An arginine on one helix of the target, standing beside a leucine and an alanine, gives this site its character: a positive charge at the rim of a greasy patch. The target is an anti-sigma factor antagonist from Streptomyces, a kind of protein that regulates transcription by binding an anti-sigma factor. The binder is a nanobody.

Target sequence: MVAQVVAQEGGADVVALVGEIDYDSAQVFSDCLLDRLADAAGGEGGPRPCRVVLDLSAMGFMDSYGLSRVLAHERLLRASGGWLRLAAPHGQTRRLLETTGMEDVLPVHPDVPSALAGADRPGPAESL
Starting nanobody sequence: EVQLVESGGGLVQAGGSLRLSCVASGITLENRILAWYRQPPGNERDWVATIVAEFEAYADSVKGRFTVSRDNAKNTLYLQMNSLEPEDTATYYCWDYKSDIWGQGTLVTVSS

Folding the sequences together gives this model.
């Protein structure tokens, strides 16, 4: 599994996830997201909100542990004043999100541009 | 053989409460993605709630009224339903994502 910042747009990092996320590979994802949080907190220019789009277009599989790590990091980014949005889930990952109702707690978008825009779609986990 | 068995349904007045149970055999519920669905009379199954690790998610129609939980020692999934409304009348099913196994369902009828 690969997790890599592939773009920075509009104050957000676009992180591409490639392969599978499970308990054997989830540390790669966690390390990438924690690095983004650290950069936002202690980067030059002072603290800023940590904003991440997860590009799932190359994600082939996610298990229960992988999903729990995505949920945990969404909570962390939101607590920092930022956000975590998912883009372009497909196949097994899309079915997982749909059948488990995770679209109600994770902002899911059809593509990266939509996720960056964010406000164009009613988010399932809107505050209030 | 994997089985999920729901219980705790019944007739209740609007504003009342019920607690549904789903006992599993053949699998351990710990570390699984588990959900409750419901099927109102004459309608399709609708998602109600999901539990994964320490996280819970709820359909908008039940937020603040329903709570999903898991007791690993009893290998049981629960749905606590408070402030019940006639629109909550349905057969309630528990579901294990990994095995794609459903229980038989338990009927909840909420009278006005």
């Amino acid at each position: 599994m690969v997790a890599q910042v592939v773009a920075q747009e509009g104050g957000a990092d676009v992180v591409a996830l490639v392969g599978e996320i499970d308990y054997d590979s989830a540390q790669v994802f966690s390390d990438c997201l924690l690095d983004r949080l650290a950069d936002a907190a202690g980067g030059e220019g002072g603290p800023r909100p940590c904003r991440v789009v997860l590009d799932l277009s190359a994600m082939g599989f996610m298990d229960s542990y992988g999903l729990s790590r995505v949920l945990a990091h969404e909570r962390l980014l939101r607590a920092s004043g930022g956000w975590l949005r998912l883009a372009a889930p497909h196949g097994q990952t899309r079915r997982l999100l749909e059948t488990t109702g995770m679209e109600d707690v994770l902002p899911v978008h059809p593509d990266v541009p939509s996720a960056l825009a964010g406000a164009d779609r009613p988010g399932p986990a809107e505050s209030l | 053989e994997v089985q999920l068995v729901e219980s705790g349904g019944g007739l209740v007045q609007a504003g009342g409460s019920l607690r549904l149970s789903c006992v599993a055999s053949g699998i351990t519920l710990e570390n699984r993605i588990l959900a409750w669905y419901r099927q109102p009379p004459g309608n399709e199954r609708d998602w109600v709630a999901t539990i994964v690790a320490e996280f819970e998610a709820y359909a908008d129609s039940v937020k603040g009224r329903f709570t999903v939980s898991r007791d690993n020692a009893k290998n049981t999934l629960y749905l606590q339903m408070n402030s019940l409304e006639p629109e909550d009348t349905a057969t309630y099913y528990c579901w294990d994502y990994k095995s794609d196994i459903w229980g038989q369902g338990t009927l909840v009828t909420v009278s006005s």

Residues are counted straight along each chain as shown, not by an antibody numbering scheme. Everything here is computed, not measured: the structures are models, and each verdict on binding rests on a predicted score for the interface.

The arginine is the target's Arg75, with Leu71 and Ala72 as its neighbours. In the starting model the nanobody's Phe55, in CDR2, covered all three and also Ser68. Nearby, the side chains of the nanobody's Thr50 and Trp47 hydrogen-bonded to the backbone of the target's Thr100, and that of Tyr37 to the backbone of Thr99. From CDR3, Trp95 lay against Thr99, while Tyr97 hydrogen-bonded to Gln92 and rested on Leu96. In CDR1, Ile33 touched Ser64, Leu67 and Thr100. This starting design was the first reference.

The first variant was F55R, in CDR2. The reference Phe55 lay across the target's Ser68, Leu71, Ala72 and Arg75. The variant ranked far worse, and the reference stayed. The model gave no reliable placement for Arg55, so its contacts cannot be read. A likely reason is that a positive side chain was brought towards the target's own Arg75, while the aromatic cover over Leu71 was lost.

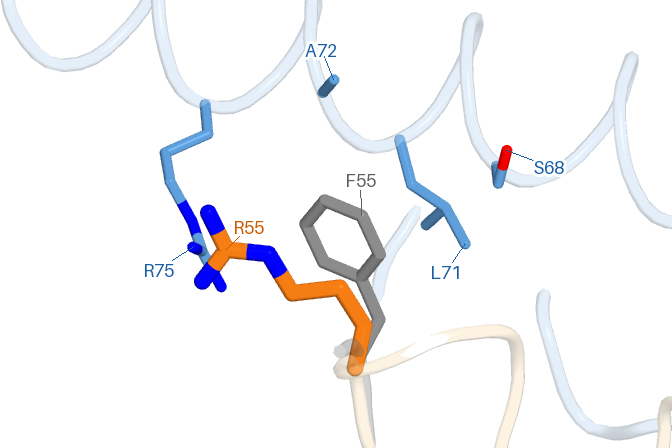
The F55R replacement laid onto the earlier design's pose, with the old side chain in gray, the new one in orange and the target's Ser68, Leu71, Ala72 and Arg75 in blue. Here and below, any dashes link polar atoms that lie close in one sampled model; the text goes by what most predictions agree on, which may be fewer bonds.

Next came T50K + F55Y + Y58F, all in CDR2. Thr50 hydrogen-bonded to the backbone of the target's Thr100 and touched Met102; Phe55 covered the patch around Arg75; Tyr58 only grazed Asp104. The triple variant was much less likely to bind, by the model, so the reference was kept. No dependable contacts came with it, and the three replacements cannot be told apart. The long, charged lysine may have fitted poorly where a small threonine had sat.

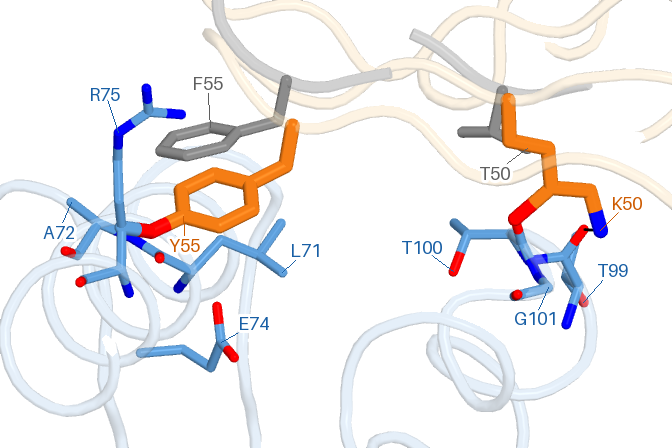
The F55Y and T50K replacements, with the target's Leu71, Ala72, Glu74, Arg75, Thr99, Thr100 and Gly101.

T50S then tested position 50 alone. In the reference, Thr50 made its side-chain hydrogen bond to the backbone of Thr100 and lay against Thr100 and Met102. The variant came out behind in the prediction, by a plain margin rather than a huge one, and was not carried forward. Ser50 kept the hydrogen bond and the contact with Thr100 but no longer reached Met102. The nanobody's Val52 and Ala57 moved onto Met102 instead, while Trp47 lost Asp104 and Ala57 lost Val105. Serine lacks threonine's methyl group, and that missing nonpolar surface probably mattered.

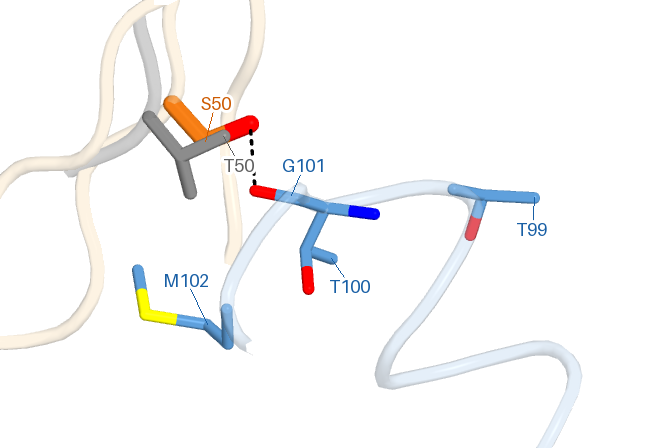
The T50S replacement, with the target's Thr99, Thr100, Gly101 and Met102.

F55V returned to the patch at Ser68, Leu71, Ala72 and Arg75, this time with a side chain that stayed nonpolar but was smaller and not aromatic. It underperformed in silico by a wide margin, and Phe55 remained in the reference. The model did not settle on a pose worth reading. Valine probably offers too little surface to replace the phenylalanine ring, which suggests that being nonpolar is not enough here.

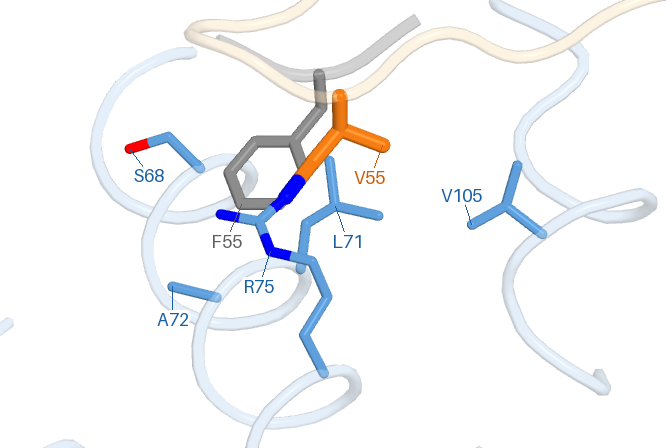
The F55V replacement, with the target's Ser68, Leu71, Ala72, Arg75 and Val105.

N31Q moved to CDR1, where the backbone of Asn31 hydrogen-bonded to the target's Ser64. The variant ranked level with the reference, which was left unchanged. Gln31 made the same backbone hydrogen bond. Since that contact does not use the side chain, the extra length of glutamine was probably of little consequence.

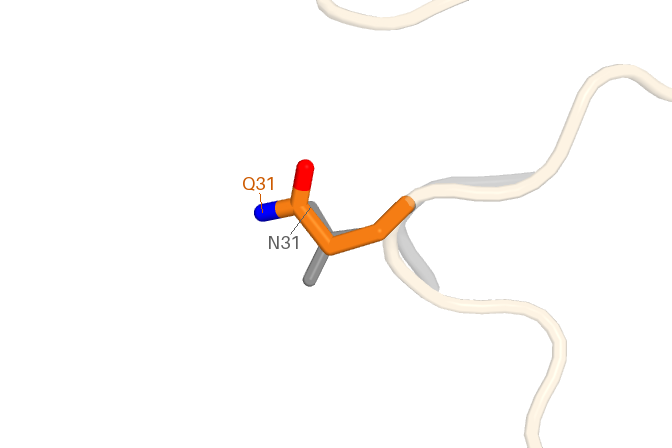
The N31Q replacement, with no target residue close enough to be drawn.

L29I + N31Q + E56L combined two CDR1 replacements with one in CDR2. Neither Leu29 nor Glu56 had a steady contact with the target, and Asn31 had its backbone hydrogen bond to Ser64. This variant came out ahead in the prediction and became the new reference. Leu56 now lay against the target's Glu126, Ser127 and Leu128, with a backbone-to-backbone hydrogen bond to Glu126. Ile51 reached Leu128, Val52 reached Leu71, and the backbone of Glu54 bonded to that of Leu128. Ile29 still touched nothing steadily, and Gln31 kept its old bond. The gain belongs to the set, though swapping an acid near Glu126 for a nonpolar side chain is a plausible contributor.

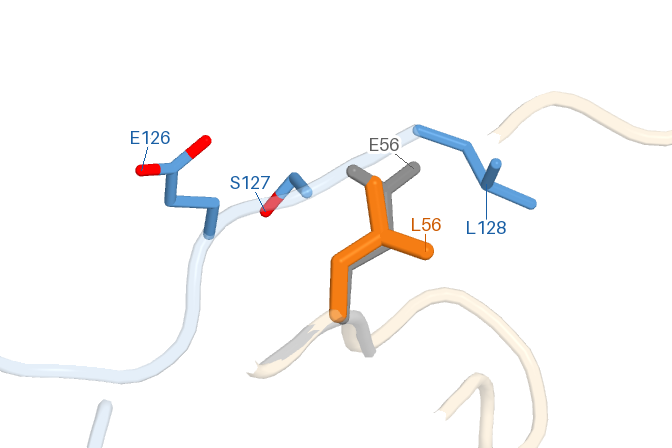
The E56L replacement, with the target's Glu126, Ser127 and Leu128.

On this new reference, T50Q + L56F + Y97F changed two CDR2 positions and one in CDR3. Thr50 held the backbone of Thr100 and touched Met102; Leu56 had its contacts with Glu126, Ser127 and Leu128; Tyr97 hydrogen-bonded to Gln92 and lay on Leu96 and Thr100. The variant was predicted to bind far more weakly, and the reference stood. Its modelled pose was too uncertain to show which contacts survived. The larger side chains at 50 and 56 may have crowded the interface, but this variant cannot separate the three replacements.

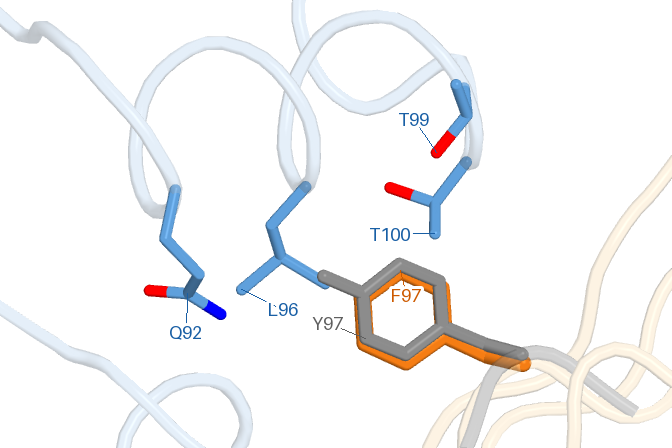
The Y97F replacement laid onto the earlier design's pose, with the target's Gln92, Leu96, Thr99 and Thr100.

Y97F was then tried by itself. The reference Tyr97 had its hydrogen bond to Gln92 and its contacts with Leu96 and Thr100. The variant outperformed the reference in silico and replaced it. Phe97 gave up the bond to Gln92 and lay against Arg95 and Leu96 of the target. The nanobody's Asp100 also formed a salt bridge with Arg95, and Phe55 regained Ser68. A fully nonpolar ring probably suits Leu96 better than one carrying a hydroxyl. It follows that the previous variant's loss is better sought in T50Q, L56F or the combination.

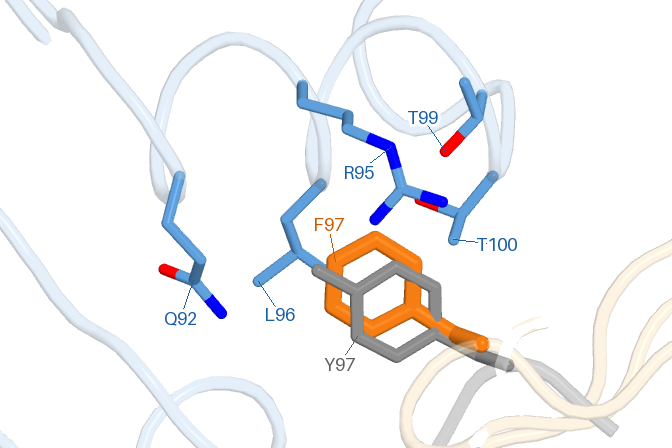
The Y97F replacement, with the target's Gln92, Arg95, Leu96, Thr99 and Thr100.

I33V + I51Q + L56M touched three nonpolar positions, one in CDR1 and two in CDR2. Ile33 lay on the target's Ser64 and Thr100, Ile51 on Leu128, and Leu56 on Glu126, Ser127 and Leu128. Taken together, the replacements ranked far worse, and none was kept. No trustworthy pose was returned, so the contacts leave the cause open. The polar glutamine facing Leu128 is one suspect, but the other two replacements were never tested alone.

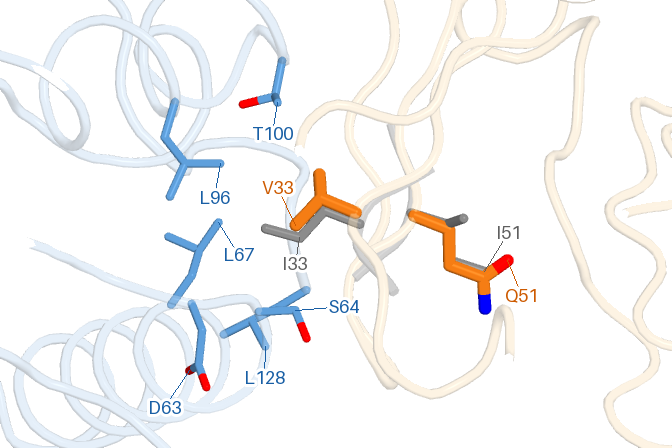
The I33V and I51Q replacements, with the target's Asp63, Ser64, Leu67, Leu96, Thr100 and Leu128.

E54W replaced an acid in CDR2. Glu54 formed a salt bridge with the target's Arg69, and its backbone hydrogen-bonded to that of Leu128. By the model, the variant was far less likely to bind, and Glu54 stayed in the reference. The new tryptophan had no clear placement. It is bulky and carries no negative charge to answer Arg69, which probably explains at least part of the loss.

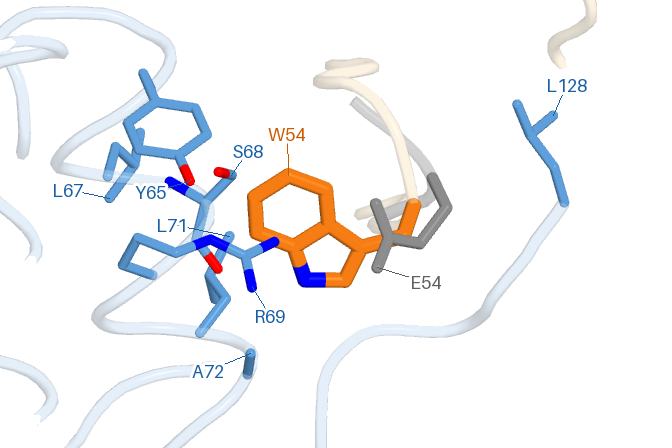
The E54W replacement laid onto the earlier design's pose, with the target's Tyr65, Leu67, Ser68, Arg69, Leu71, Ala72 and Leu128.

A53Y + L56E + A57I changed three more CDR2 residues. Ala53 only brushed the target's Ser68 and Leu128, Leu56 held the stretch from Glu126 to Leu128, and Ala57 lay on Val105. The variant fell far behind in the prediction and was dropped. Tyr53 did reach Ser64, Tyr65 and Ser68, and Ile57 touched Met102 and Val105, yet Glu56 had no steady contact. Ile51 also lost Leu128, Glu54 lost its backbone bond there, and Phe55 lost Ala125. An acid returned next to the target's Glu126 may well have been unfavourable, though the three replacements came together.

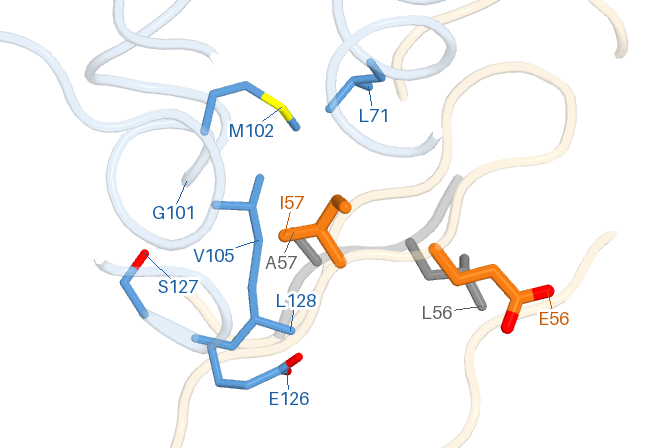
The A57I and L56E replacements, with the target's Leu71, Gly101, Met102, Val105, Glu126, Ser127 and Leu128.

L56I was a gentler test of the same CDR2 position. Leu56 had its backbone bond to Glu126 and lay on Glu126, Ser127 and Leu128. There was next to no difference in predicted rank, so the reference kept its leucine. Ile56 held the backbone bond and the contact with Leu128, but not the packing on Glu126 and Ser127. The salt bridge between the nanobody's Asp100 and the target's Arg95 also disappeared. Leucine and isoleucine are alike in size and polarity, which probably accounts for the tie.

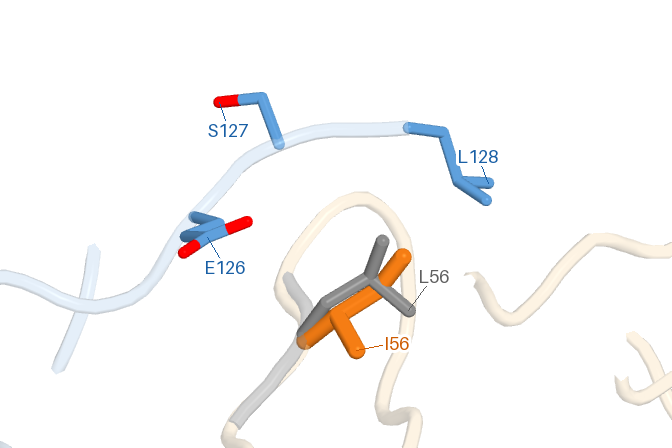
The L56I replacement, with the target's Glu126, Ser127 and Leu128.

A53Y was next tried alone, with Ala53 in the reference making only faint contact with Ser68 and Leu128. The variant was predicted to bind more tightly, and it became the reference. Tyr53 lay against the target's Ser64, Tyr65 and Ser68. A large aromatic side chain probably covers surface that alanine is too small to reach. The earlier loss of A53Y + L56E + A57I is therefore more likely to lie with its other two replacements, or with the mix.

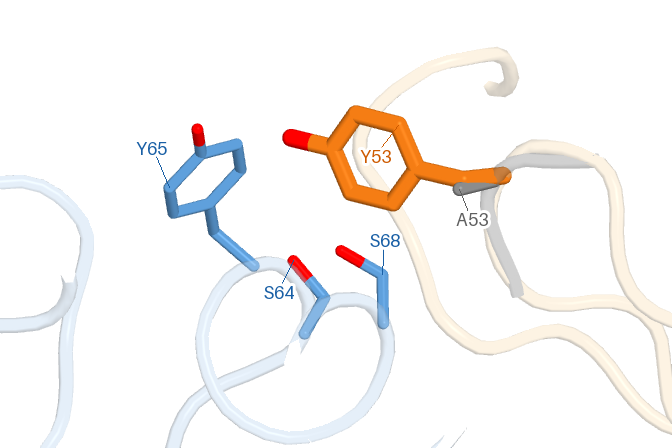
The A53Y replacement, with the target's Ser64, Tyr65 and Ser68.

F55L + L56N + F97W altered two CDR2 residues and one in CDR3. Phe55 covered Ser68, Leu71, Ala72, Arg75 and Ala125; Leu56 held Glu126 to Leu128; Phe97 lay on Arg95 and Leu96. The variant ranked far worse, leaving the reference as it was. Leu55 lost Arg75 and Ala125. The backbone of Asn56 bonded to Arg75, but its contacts with the Glu126 to Leu128 stretch were gone. Trp97 touched Leu96 and Thr100 and hydrogen-bonded to Thr99. Elsewhere, Thr50 lost its packing on Thr100 and Ile51 lost Leu128, while Val52 exchanged Leu67 for Ser68. Less nonpolar cover in CDR2 is a reasonable explanation, but no single replacement can be blamed.

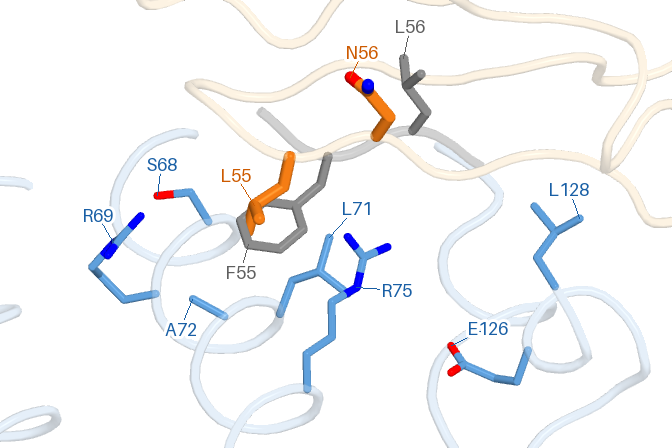
The F55L and L56N replacements, with the target's Ser68, Arg69, Leu71, Ala72, Arg75, Glu126 and Leu128.

Y53F removed only a hydroxyl group from Tyr53, which lay on Ser64, Tyr65 and Ser68. The two designs were practically tied in the prediction, and tyrosine stayed. Phe53 touched the same three target residues. The ring probably does most of the work at this position, with the hydroxyl adding little.

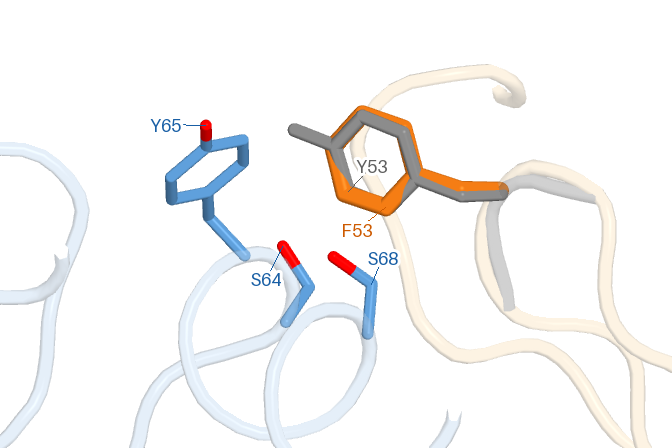
The Y53F replacement, with the target's Ser64, Tyr65 and Ser68.

Y53L + E54S + F55S altered three neighbours in CDR2. Tyr53 lay on Ser64, Tyr65 and Ser68; Glu54 had its salt bridge with Arg69 and its backbone bond to Leu128; Phe55 covered the patch from Ser68 to Arg75 and Ala125. This variant underperformed badly in silico and was set aside. Leu53 kept all three contacts of the tyrosine, and Ser54 kept the backbone bond but lost the salt bridge. Ser55 touched only Leu71, and Leu56 lost Glu126 and Ser127. The small, polar Ser55 and the missing charge at 54 are both likely contributors, in unknown shares.

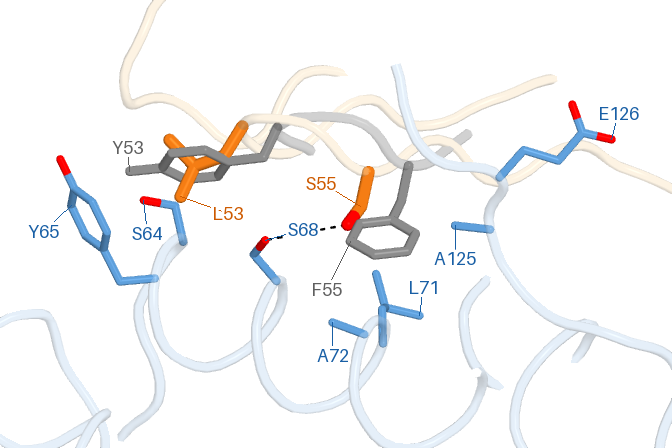
The F55S and Y53L replacements, with the target's Ser64, Tyr65, Ser68, Leu71, Ala72, Ala125 and Glu126.

F55V was tried again, now on the improved reference, where Phe55 touched Ala125 as well as Ser68, Leu71, Ala72 and Arg75. Once more the variant was predicted to bind far more weakly, and the reference was unchanged. No firm contacts could be read for Val55. As on the starting design, valine was probably too small to do the ring's work, even with the neighbouring contacts strengthened.

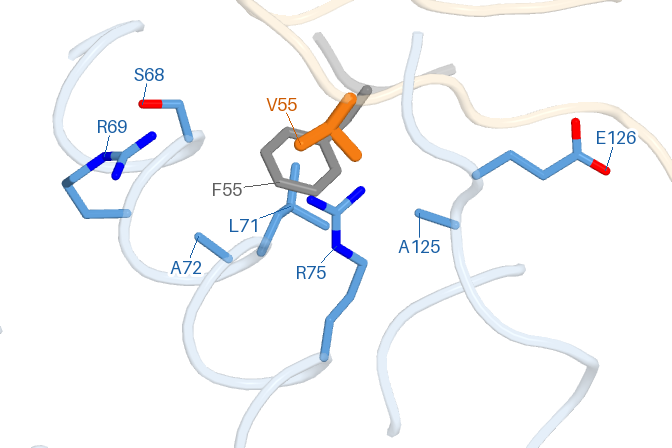
The F55V replacement, with the target's Ser68, Arg69, Leu71, Ala72, Arg75, Ala125 and Glu126.

The reference at this point was the best design overall. It carried L29I, N31Q, A53Y, E56L and Y97F, and it ranked far better than the starting nanobody.

Final nanobody sequence: EVQLVESGGGLVQAGGSLRLSCVASGITIEQRILAWYRQPPGNERDWVATIVYEFLAYADSVKGRFTVSRDNAKNTLYLQMNSLEPEDTATYYCWDFKSDIWGQGTLVTVSS

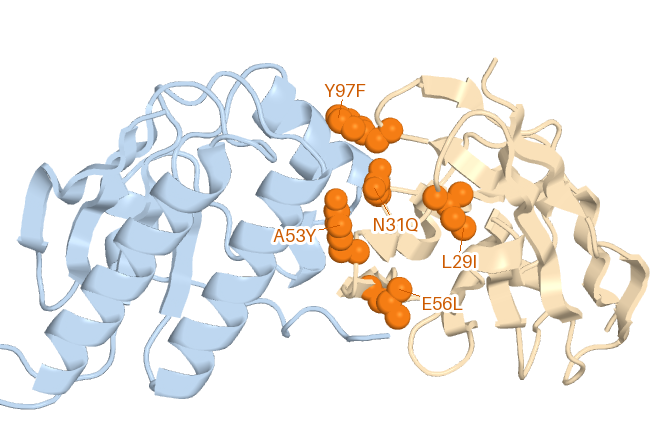
The whole final complex, with the target in pale blue, the binder in pale orange and the side chains that differ from the start shown as orange spheres.

For this target, the predictions favor a binder whose CDR2 carries most of the interface. Position 55 wants a phenylalanine over Leu71, Ala72 and Arg75: arginine and valine each failed badly alone, while tyrosine, leucine and serine appeared only in losing combinations. Position 53 wants an aromatic ring against Ser64, Tyr65 and Ser68, and either tyrosine or phenylalanine serves. Position 56 favors leucine or isoleucine beside Leu128. Glutamate, asparagine, methionine and phenylalanine there all came in losing sets, so the case against each is weaker.

Position 54 favors glutamate, which can pair with Arg69; tryptophan was clearly unfavourable. Position 50 wants a small side chain that can hydrogen-bond to the backbone of Thr100 and still touch Met102, so threonine is preferred to serine, and the larger lysine and glutamine are doubtful. In CDR3, position 97 favors phenylalanine over tyrosine against Leu96, with tryptophan untested alone. In CDR1, position 31 accepts asparagine or glutamine, because its contact comes from the backbone.

What to avoid, on these predictions, is shrinking or charging the side chain over the Arg75 patch, giving up the acid that faces Arg69, or placing an acid next to Glu126. One blemish remains in the final model: the nanobody's Asp60 sits close to the target's Asp104, two like charges that no variant addressed.